Nanobody designs against an acyl carrier protein from Alphaproteobacteria

Target sequence: MASVKEIVLGAIKDINEDLDMEQFANPTDETPLYGDESELDSLSLVMLVGETEARINDEFDKAIVIASEKAMSMRNSPFRSIGALVEFIEGELAEA

Starting nanobody, numbered sequentially rather than by an antibody scheme: EVQLVESGGGLVQAGGSLRLSCVASGIILSDFMNAWYRQPPGNERDWVATIFLTTTFYADSVKGRFTVSRDNAKNTLYLQMNSLEPEDTATYYCWDVNHEIWGQGTLVTVSS

Predicted complex (target, then binder):
């Protein structure tokens, strides 16, 4: 069974396959997903979120929603970095 | 030099409308995610609305009454507030996710 982090990294790898973005060459929890220090455009980020959601739900047999009102109301956005996204998803799975 | 400036607040009767603006300078507003928050007198700052790419999200207390929008050409975030109630009285702040900064706030007072 793949971990949440493994699934997120797998989705990033697949989105980045033709783009070869430097920020994803050696990803860490602090690797940015959006903002001035991220090469992802807004559409690519939305696609990454959707792909990750699909893989998470399939792997864990769940129906969580990543781009939810809960995510949108957080001051510390789950979309800021790999680590933030993983932490948010783990929290949602634990509550599901 | 980098700042968000909210405007459009004021005194309005219950049932009235206001349109708030948030103009960014020194930065370009994110085209990904921007939000409005409000702080009622003596209370914590509460989430009001978020625009995420082209999709909008609202707190239950404002759904159907408030509309968030963004005009990237003007580097401006808007909040249209209709059917205002005294409970909407607060200082309204815009927030840019990308830079994690707040504006100075604009006071909205809704009288009964």
């Amino acid at each position: 069974m793949a971990s949440v982090k493994e699934i997120v990294l797998g989705a990033i790898k697949d989105i980045n396959e033709d783009l070869d973005m430097e920020q994803f060459a050696n990803p860490t929890d602090e690797t940015p997903l959006y903002g001035d220090e991220s090469e992802l455009d807004s559409l690519s980020l939305v696609m990454l979120v959707g792909e990750t959601e699909a893989r998470i739900n399939d792997e864990f047999d769940k129906a969580i929603v990543i781009a939810s009102e809960k995510a949108m109301s957080m001051r510390n956005s789950p979309f800021r970095s790999i680590g933030a996204l993983v932490e948010f998803i783990e929290g949602e799975l634990a509550e599901a | 030099e980098v700042q968000l400036v909210e405007s459009g607040g004021g005194l309005v009767q219950a049932g009235g409308s206001l349109r708030l603006s948030c103009v960014a300078s020194g930065i370009i507003l994110s085209d990904f995610m921007n939000a409005w928050y409000r702080q009622p007198p003596g209370n914590e700052r509460d989430w009001v609305a978020t625009i995420f790419l082209t999709t909008t999200f609202y707190a239950d207390s404002v759904k159907g009454r408030f509309t968030v929008s963004r005009d990237n050409a003007k580097n401006t975030l808007y909040l249209q507030m209709n059917s205002l109630e005294p409970e909407d009285t607060a200082t309204y702040y815009c927030w840019d996710v990308n830079h994690e900064i707040w504006g100075q706030g604009t006071l909205v007072t809704v009288s009964s």

All structures and binding effects described here were computed, not measured.

Design 1. The binder's Asp31 was swapped to Tyr and Asn98 to Lys. This variant seemed, by prediction, to bind far less strongly than the parent sequence, which was the starting nanobody. Asp31 in CDR1 had hydrogen-bonded to the target's Ser42, and Asn98 in CDR3 had rested against the target's Gly35. The variant could not be placed reliably. Losing the hydrogen bond or adding bulk may have been responsible.

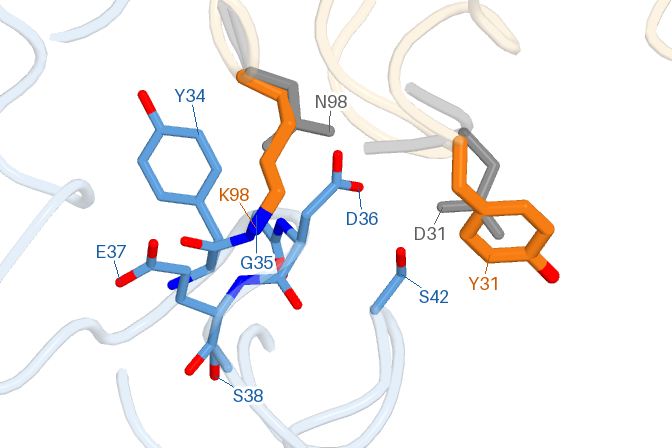
Asp31 to Tyr and Asn98 to Lys, laid onto the parent's pose near target Tyr34, Gly35, Asp36 and Ser42, with old side chains gray, new ones orange and target residues blue. Dashes in these pictures mark polar contacts in a single prediction; the discussion ignores those that don't recur across predictions.

Design 2. The binder's Phe52 went to Val and Val97 to Tyr. The computed verdict was strongly destabilizing for binding. Phe52 in CDR2 had lain against the target's Val46, Met72 and Phe79, while Val97 had touched the target's Tyr34 and bonded to it through the backbone. No dependable pose emerged. Valine was probably too short to cover that hydrophobic patch, though tyrosine could also have crowded CDR3.

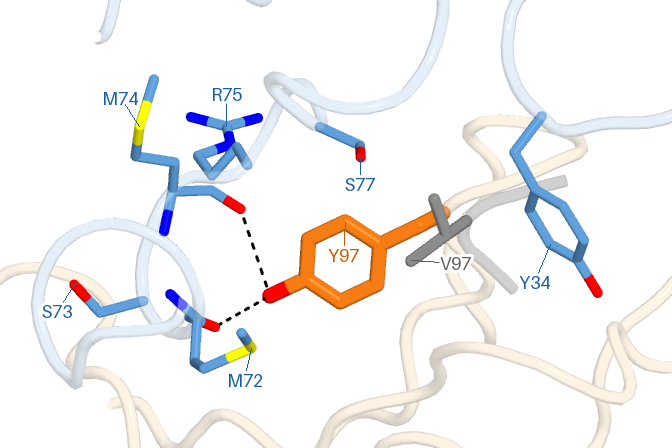
Val97 to Tyr, with target Tyr34, Met72, Arg75 and Ser77.

Design 3. The binder's Asp31 became Asn and Glu100 became Gln. Basically, the pair pushed predicted binding sharply downward. Asp31 had bonded to the target's Ser42, and Glu100 in CDR3 had only grazed the target's Arg80. Each swap removed a negative charge while preserving shape. The variant's placement was uncertain, and the old contacts did not explain so large a loss.

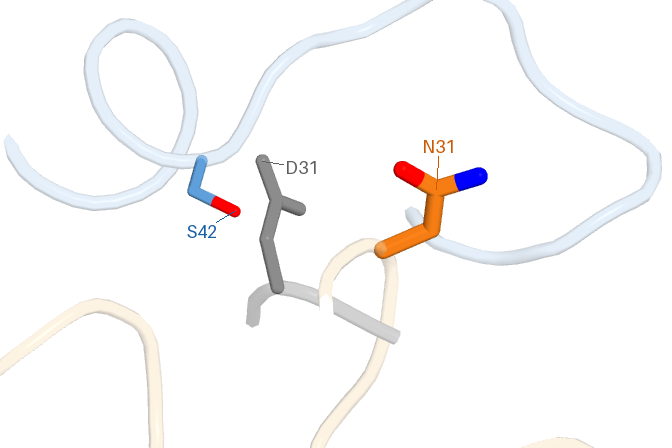
Asp31 to Asn, with target Ser42.

Design 4. When introduced into this binder, Phe57 to Trp and Val97 to Ile left predicted binding about the same, and neither was kept. In CDR2, Trp57 retained the old ring's contacts with the target's Glu69 and Met72, trading Ser68 for a hydrogen bond to the Ala67 backbone. Ile97 left the target's Tyr34 for Ser77. The binder's Asp31, Met33 and Phe52 gained contacts with that tyrosine, but Asp31 lost its bond to target Ser42, and binder Phe32 lost target Tyr34 and Leu45. Gains and losses apparently cancelled.

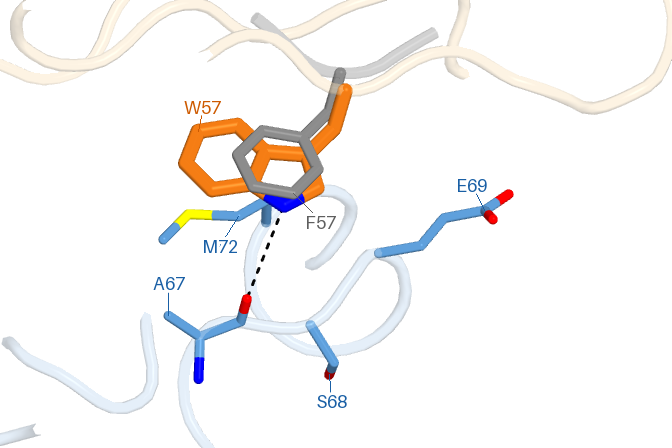
Phe57 to Trp, with target Ala67, Ser68, Glu69 and Met72.

Design 5. The binder's Met33 was swapped to Gln and Leu53 to Tyr. This variant appeared in the model to bind more strongly, and it became the parent sequence. In CDR1, Gln33 exchanged methionine's contact with the target's Phe79 for a hydrogen bond to Ser77. In CDR2, Leu53 had reached only the target's Val46, whereas Tyr53 also covered Ser42 and Leu43. The binder's Trp95 gained a bond to the target's Arg75 backbone. The broader ring plausibly buried more of the helix surface, but either swap could have supplied the gain.

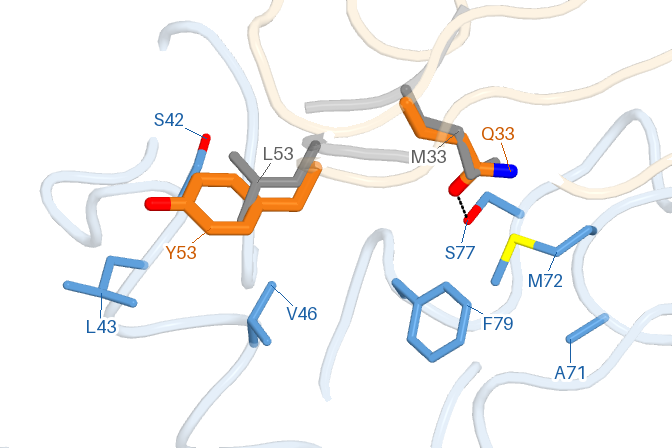
Leu53 to Tyr and Met33 to Gln, with target Ser42, Leu43, Val46, Ser77 and Phe79.

Design 6. The binder's Tyr53 went to Pro and Trp95 to Val. The predicted verdict was heavily destabilizing for binding. Tyr53 had covered the target's Ser42, Leu43 and Val46, and Trp95 in CDR3 had lain along the target's Arg75 and bonded to its backbone. The model found no trustworthy arrangement. Removing both aromatic rings likely cost much buried surface, and proline may also have distorted CDR2.

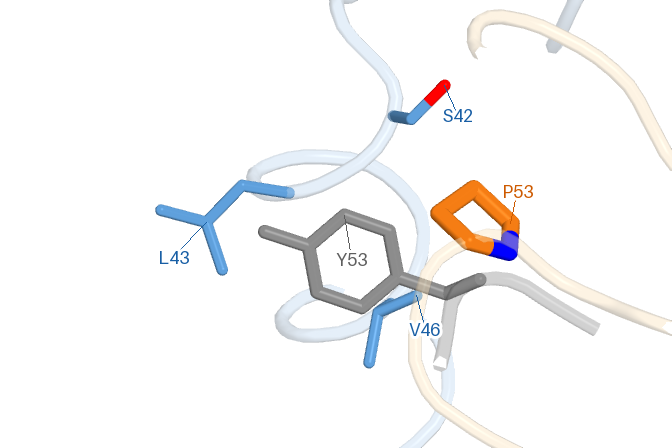
Tyr53 to Pro, laid onto the parent's pose beside target Ser42, Leu43 and Val46.

Design 7. The binder's Phe32 became Leu and Glu100 became Asp. In short, these swaps moved predicted binding upward, and this design became the parent sequence. Leu32 in CDR1 kept the target's Tyr34, Ser42 and Leu45 but released Phe79. Asp100 held no lasting contact, where glutamate had brushed the target's Arg80. The binder's Asp31 gained a hydrogen bond to target Tyr34, while its Gln33, Trp47 and Trp95 lost theirs to the target. Leucine may have fitted more comfortably, but the contacts did not clearly explain the improvement.

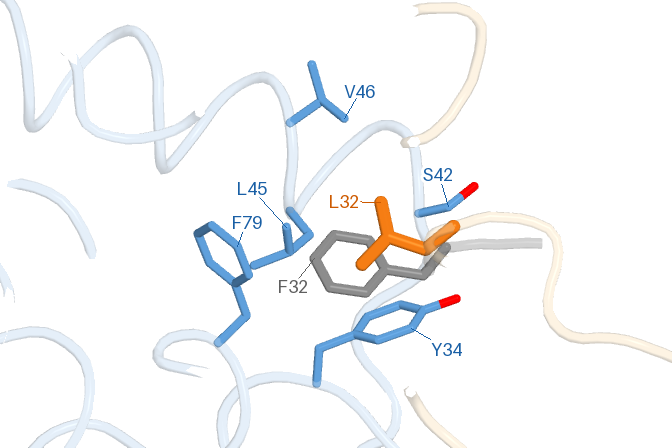
Phe32 to Leu, with target Tyr34, Ser42, Leu45 and Phe79.

Design 8. When placed in the binder, Phe57 to Thr and Val97 to Tyr severely impaired predicted binding. Phe57 had spanned the target's Ala67, Ser68, Glu69 and Met72, while Val97 now only skimmed the target's Ser77. No convincing complex formed. Threonine probably could not replace the ring's broad face, although Tyr97, shared with design 2, was also suspect.

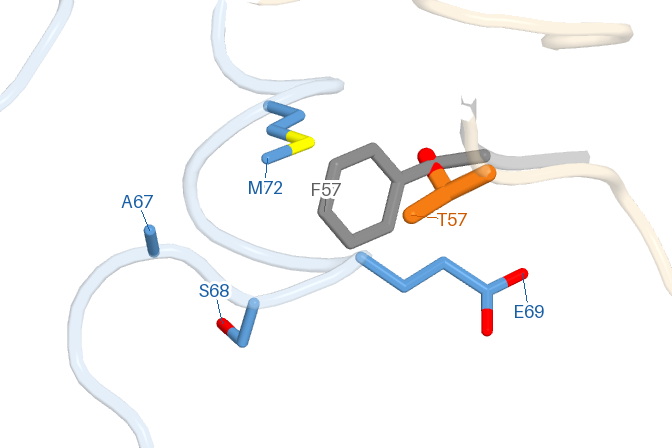
Phe57 to Thr, with target Ala67, Ser68, Glu69 and Met72.

Design 9. The binder's Phe52 was swapped to Leu and Asn98 to Tyr. It seemed from the prediction that this variant bound far less strongly than the parent sequence. Leu52 touched only the target's Val46, giving up Ala67, Met72 and Phe79. Asn98 had touched just the target's Tyr34; Tyr98 added Gly35 and Asp36, with hydrogen bonds to the backbones of Gly35, Asp36 and Ser38. Binder Asp100 gained a salt bridge to target Arg75, but binder Tyr37 lost that arginine, and binder Asp31 traded its bond to target Tyr34 for a backbone bond to Ser42. The new polar contacts apparently could not repay the lost hydrophobic ones.

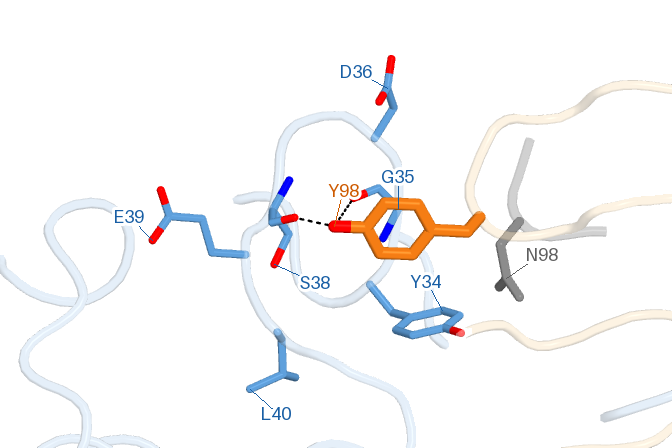
Asn98 to Tyr, with target Tyr34, Gly35, Asp36 and Ser38.

Design 10. The binder's Phe52 went to Leu and Phe57 to Ser. The modelled effect on binding was strongly destabilizing. Both rings had met the target's Ala67 and Met72, with Phe52 also reaching target Phe79. The variant had no reliable placement, plausibly because the smaller side chains left the target's methionine poorly enclosed.

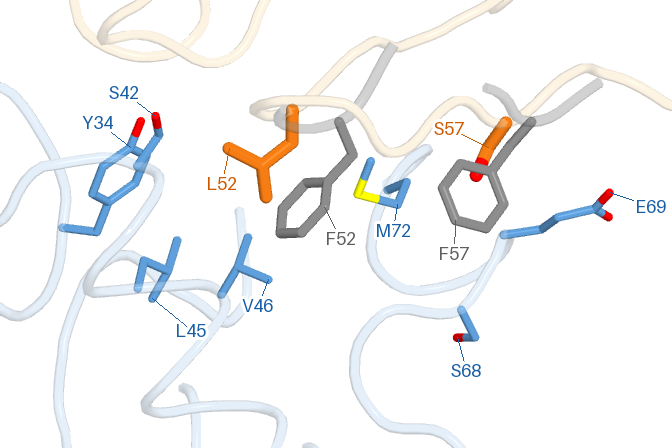
Phe52 to Leu and Phe57 to Ser, with target Leu45, Val46, Ser68, Glu69 and Met72.

Design 11. The binder's Phe57 became Asp and Val97 became Leu. Essentially, the pair drove predicted binding far downward, and the pose was unresolved. Val97 had offered only a glancing contact with the target's Ser77, so suspicion fell mainly on position 57. Aspartate removed the ring from the target's Met72 and would have put a negative charge near the target's Glu69.

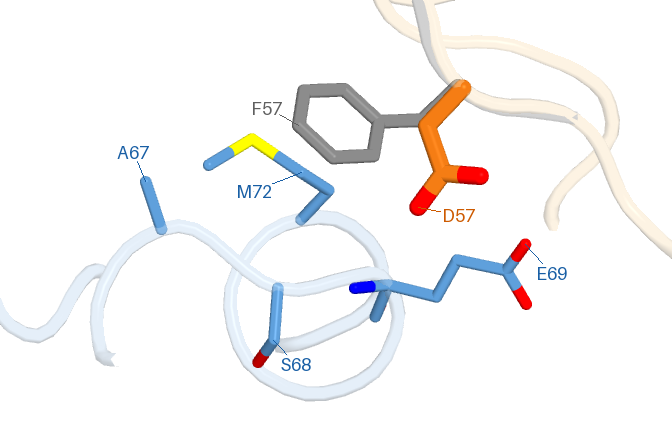
Phe57 to Asp, laid onto the parent's pose beside target Ala67, Ser68, Glu69 and Met72.

Design 12. Introduced together into the binder, Leu32 to Val and Tyr58 to Glu greatly weakened predicted binding. Val32 kept the target's Tyr34 and Ser42 but fell short of Leu45. Position 58 in CDR2 only grazed the target's Glu69 before and after, though it now carried a like charge. New contacts from binder Ser30 to target Tyr34 and binder Phe52 to target Val46 did not compensate. Shorter reach, repulsion or both may have mattered.

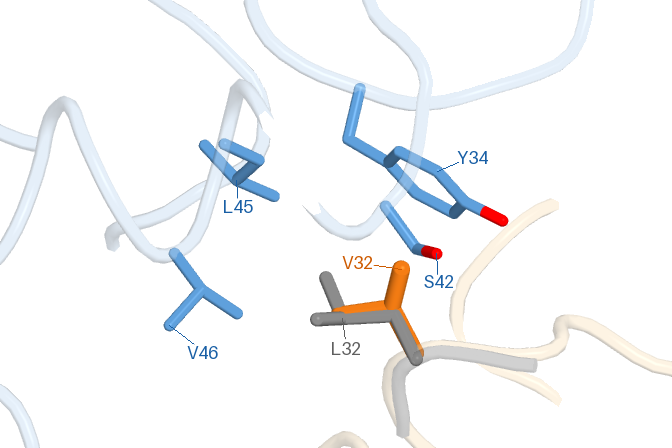
Leu32 to Val, with target Tyr34, Ser42, Leu45 and Val46.

Design 13. The binder's Leu32 was swapped to Ile and Thr50 to Trp. This variant looked far weaker than the parent sequence in the prediction. Leu32 had nestled against the target's Tyr34, Ser42 and Leu45. Thr50 in CDR2 had touched the target's Met72 and hydrogen-bonded to its backbone. No settled pose was found. Tryptophan may have been too large there, and isoleucine, which branches closer to the backbone than leucine, may have fitted poorly.

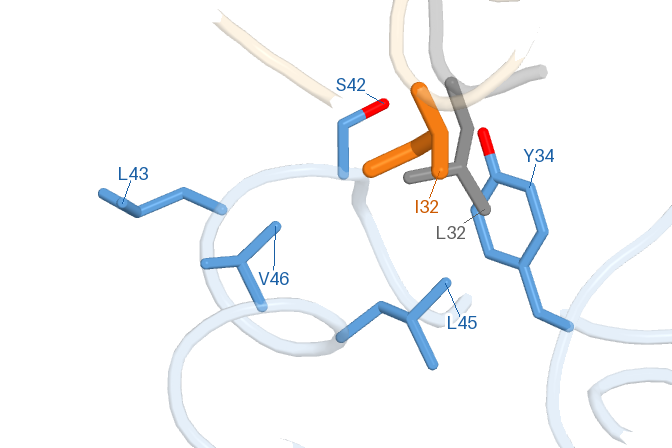
Leu32 to Ile, with target Tyr34, Ser42, Leu45 and Val46.

Design 14. The binder's Leu32 went to Ile and Phe52 to Glu. The computed verdict was severely destabilizing for binding, with no credible placement. Glutamate would have put a charge against the target's nonpolar Ala67, Met72 and Phe79, where the ring had been, which is usually costly. Ile32 again came with a drastic partner, so its own effect near the target's Leu45 remained unknown.

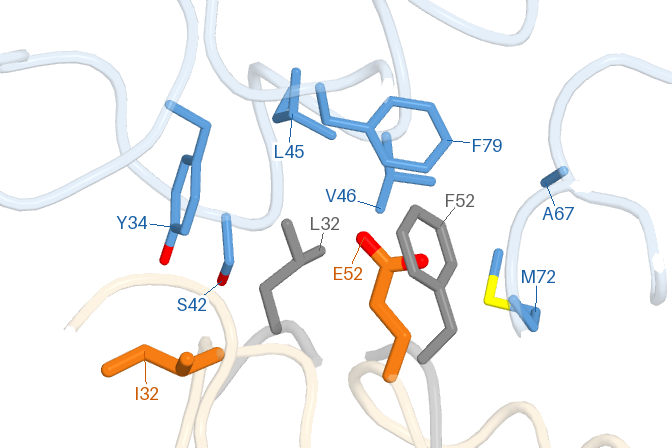
Leu32 to Ile and Phe52 to Glu, laid onto the parent's pose near target Tyr34, Leu45, Ala67, Met72 and Phe79.

Design 15. The binder's Thr50 became Val and Trp95 became Arg. Put simply, the swaps pushed predicted binding downward. Val50 still touched the target's Met72 but lacked the hydroxyl to bond with its backbone. Arg95 bonded to the target's Arg75 backbone, yet lost tryptophan's packing against that residue and brought a like charge. Although binder Gln33 gained target Met72, the framework loosened: binder Tyr37 lost target Ser73 and Arg75, and binder Trp47 lost Met72. Either swap could have caused this.

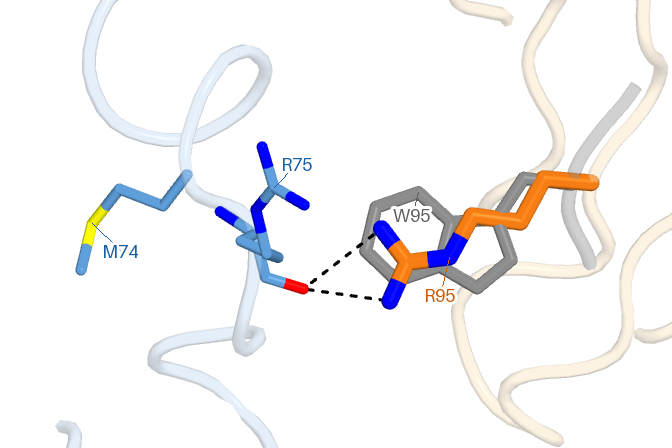
Trp95 to Arg, with target Met74 and Arg75.

Design 16. In this binder, Tyr53 to Val and Asn98 to Asp impaired predicted binding. Val53 lost the target's Leu43 and only skimmed Ser42 and Val46, while Asp98 kept asparagine's contact with the target's Tyr34. Reduced coverage of the helix was the likelier cause, though the added charge could have contributed.

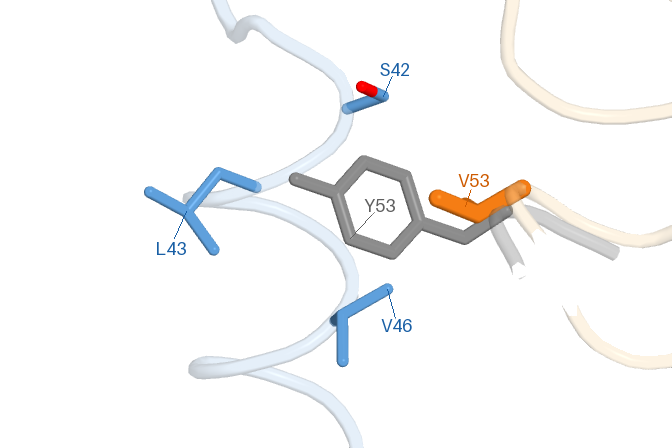
Tyr53 to Val, with target Ser42, Leu43 and Val46.

Design 17. The binder's Tyr53 was swapped to Arg and Phe57 to Met. It seemed that this variant, as modelled, bound far less strongly than the parent sequence. Tyr53 had covered the target's Ser42, Leu43 and Val46, and Phe57 the stretch from target Ala67 to Glu69 along with Met72. The variant could not be positioned with confidence. Long, flexible side chains were probably poor substitutes for flat rings.

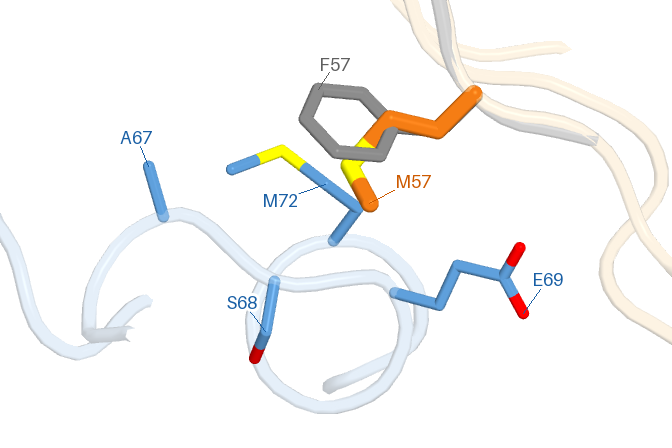
Phe57 to Met, laid onto the parent's pose beside target Ala67, Ser68, Glu69 and Met72.

Design 7 was the best overall, carrying Phe32 to Leu, Met33 to Gln, Leu53 to Tyr and Glu100 to Asp. It was predicted to bind far better than the starting nanobody, with a confidently modelled interface.

Final sequence: EVQLVESGGGLVQAGGSLRLSCVASGIILSDLQNAWYRQPPGNERDWVATIFYTTTFYADSVKGRFTVSRDNAKNTLYLQMNSLEPEDTATYYCWDVNHDIWGQGTLVTVSS

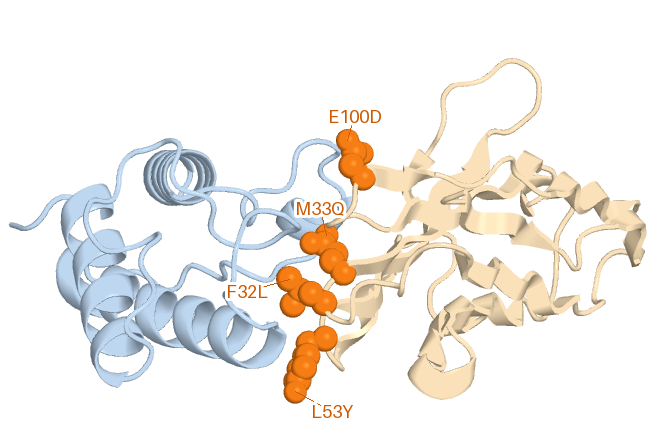
The whole final complex, with the target pale blue, the binder pale orange and side chains that differ from the start as orange spheres.

Because swaps always came in pairs, preferences at single positions remained inferences. The predictions favored aromatic rings in the binder's CDR2: Phe52 against target Ala67, Met72 and Phe79, Tyr53 over target Ser42, Leu43 and Val46, and Phe57, or perhaps Trp, beside target Glu69 and Met72. They also favored the binder's medium-sized Leu32 reaching target Leu45, and its Trp95 lying against target Arg75 alongside framework Tyr37 and Trp102. Framework Trp47 added cover for target Met72.

Polar contacts completed the favored interface. Binder Asp31 bonded to target Tyr34 and Ser42, binder Thr50 and Tyr37 to the backbones of target Met72 and Ser73 respectively, and binder His99 to target Asp36, while binder Lys63 formed a salt bridge with target Glu69. The binder's Gln33 and Asp100 had no steady contacts in the end.

The predictions argued against nonaromatic replacements at binder positions 52, 53, 57 and 95, Val or Ile at 32, Tyr at 97, and giving up Asp31 or Thr50. They also disfavored new like charges near the target's Glu69 or Arg75, and extra hydrogen bonds gained at the expense of hydrophobic cover around the target's Met72.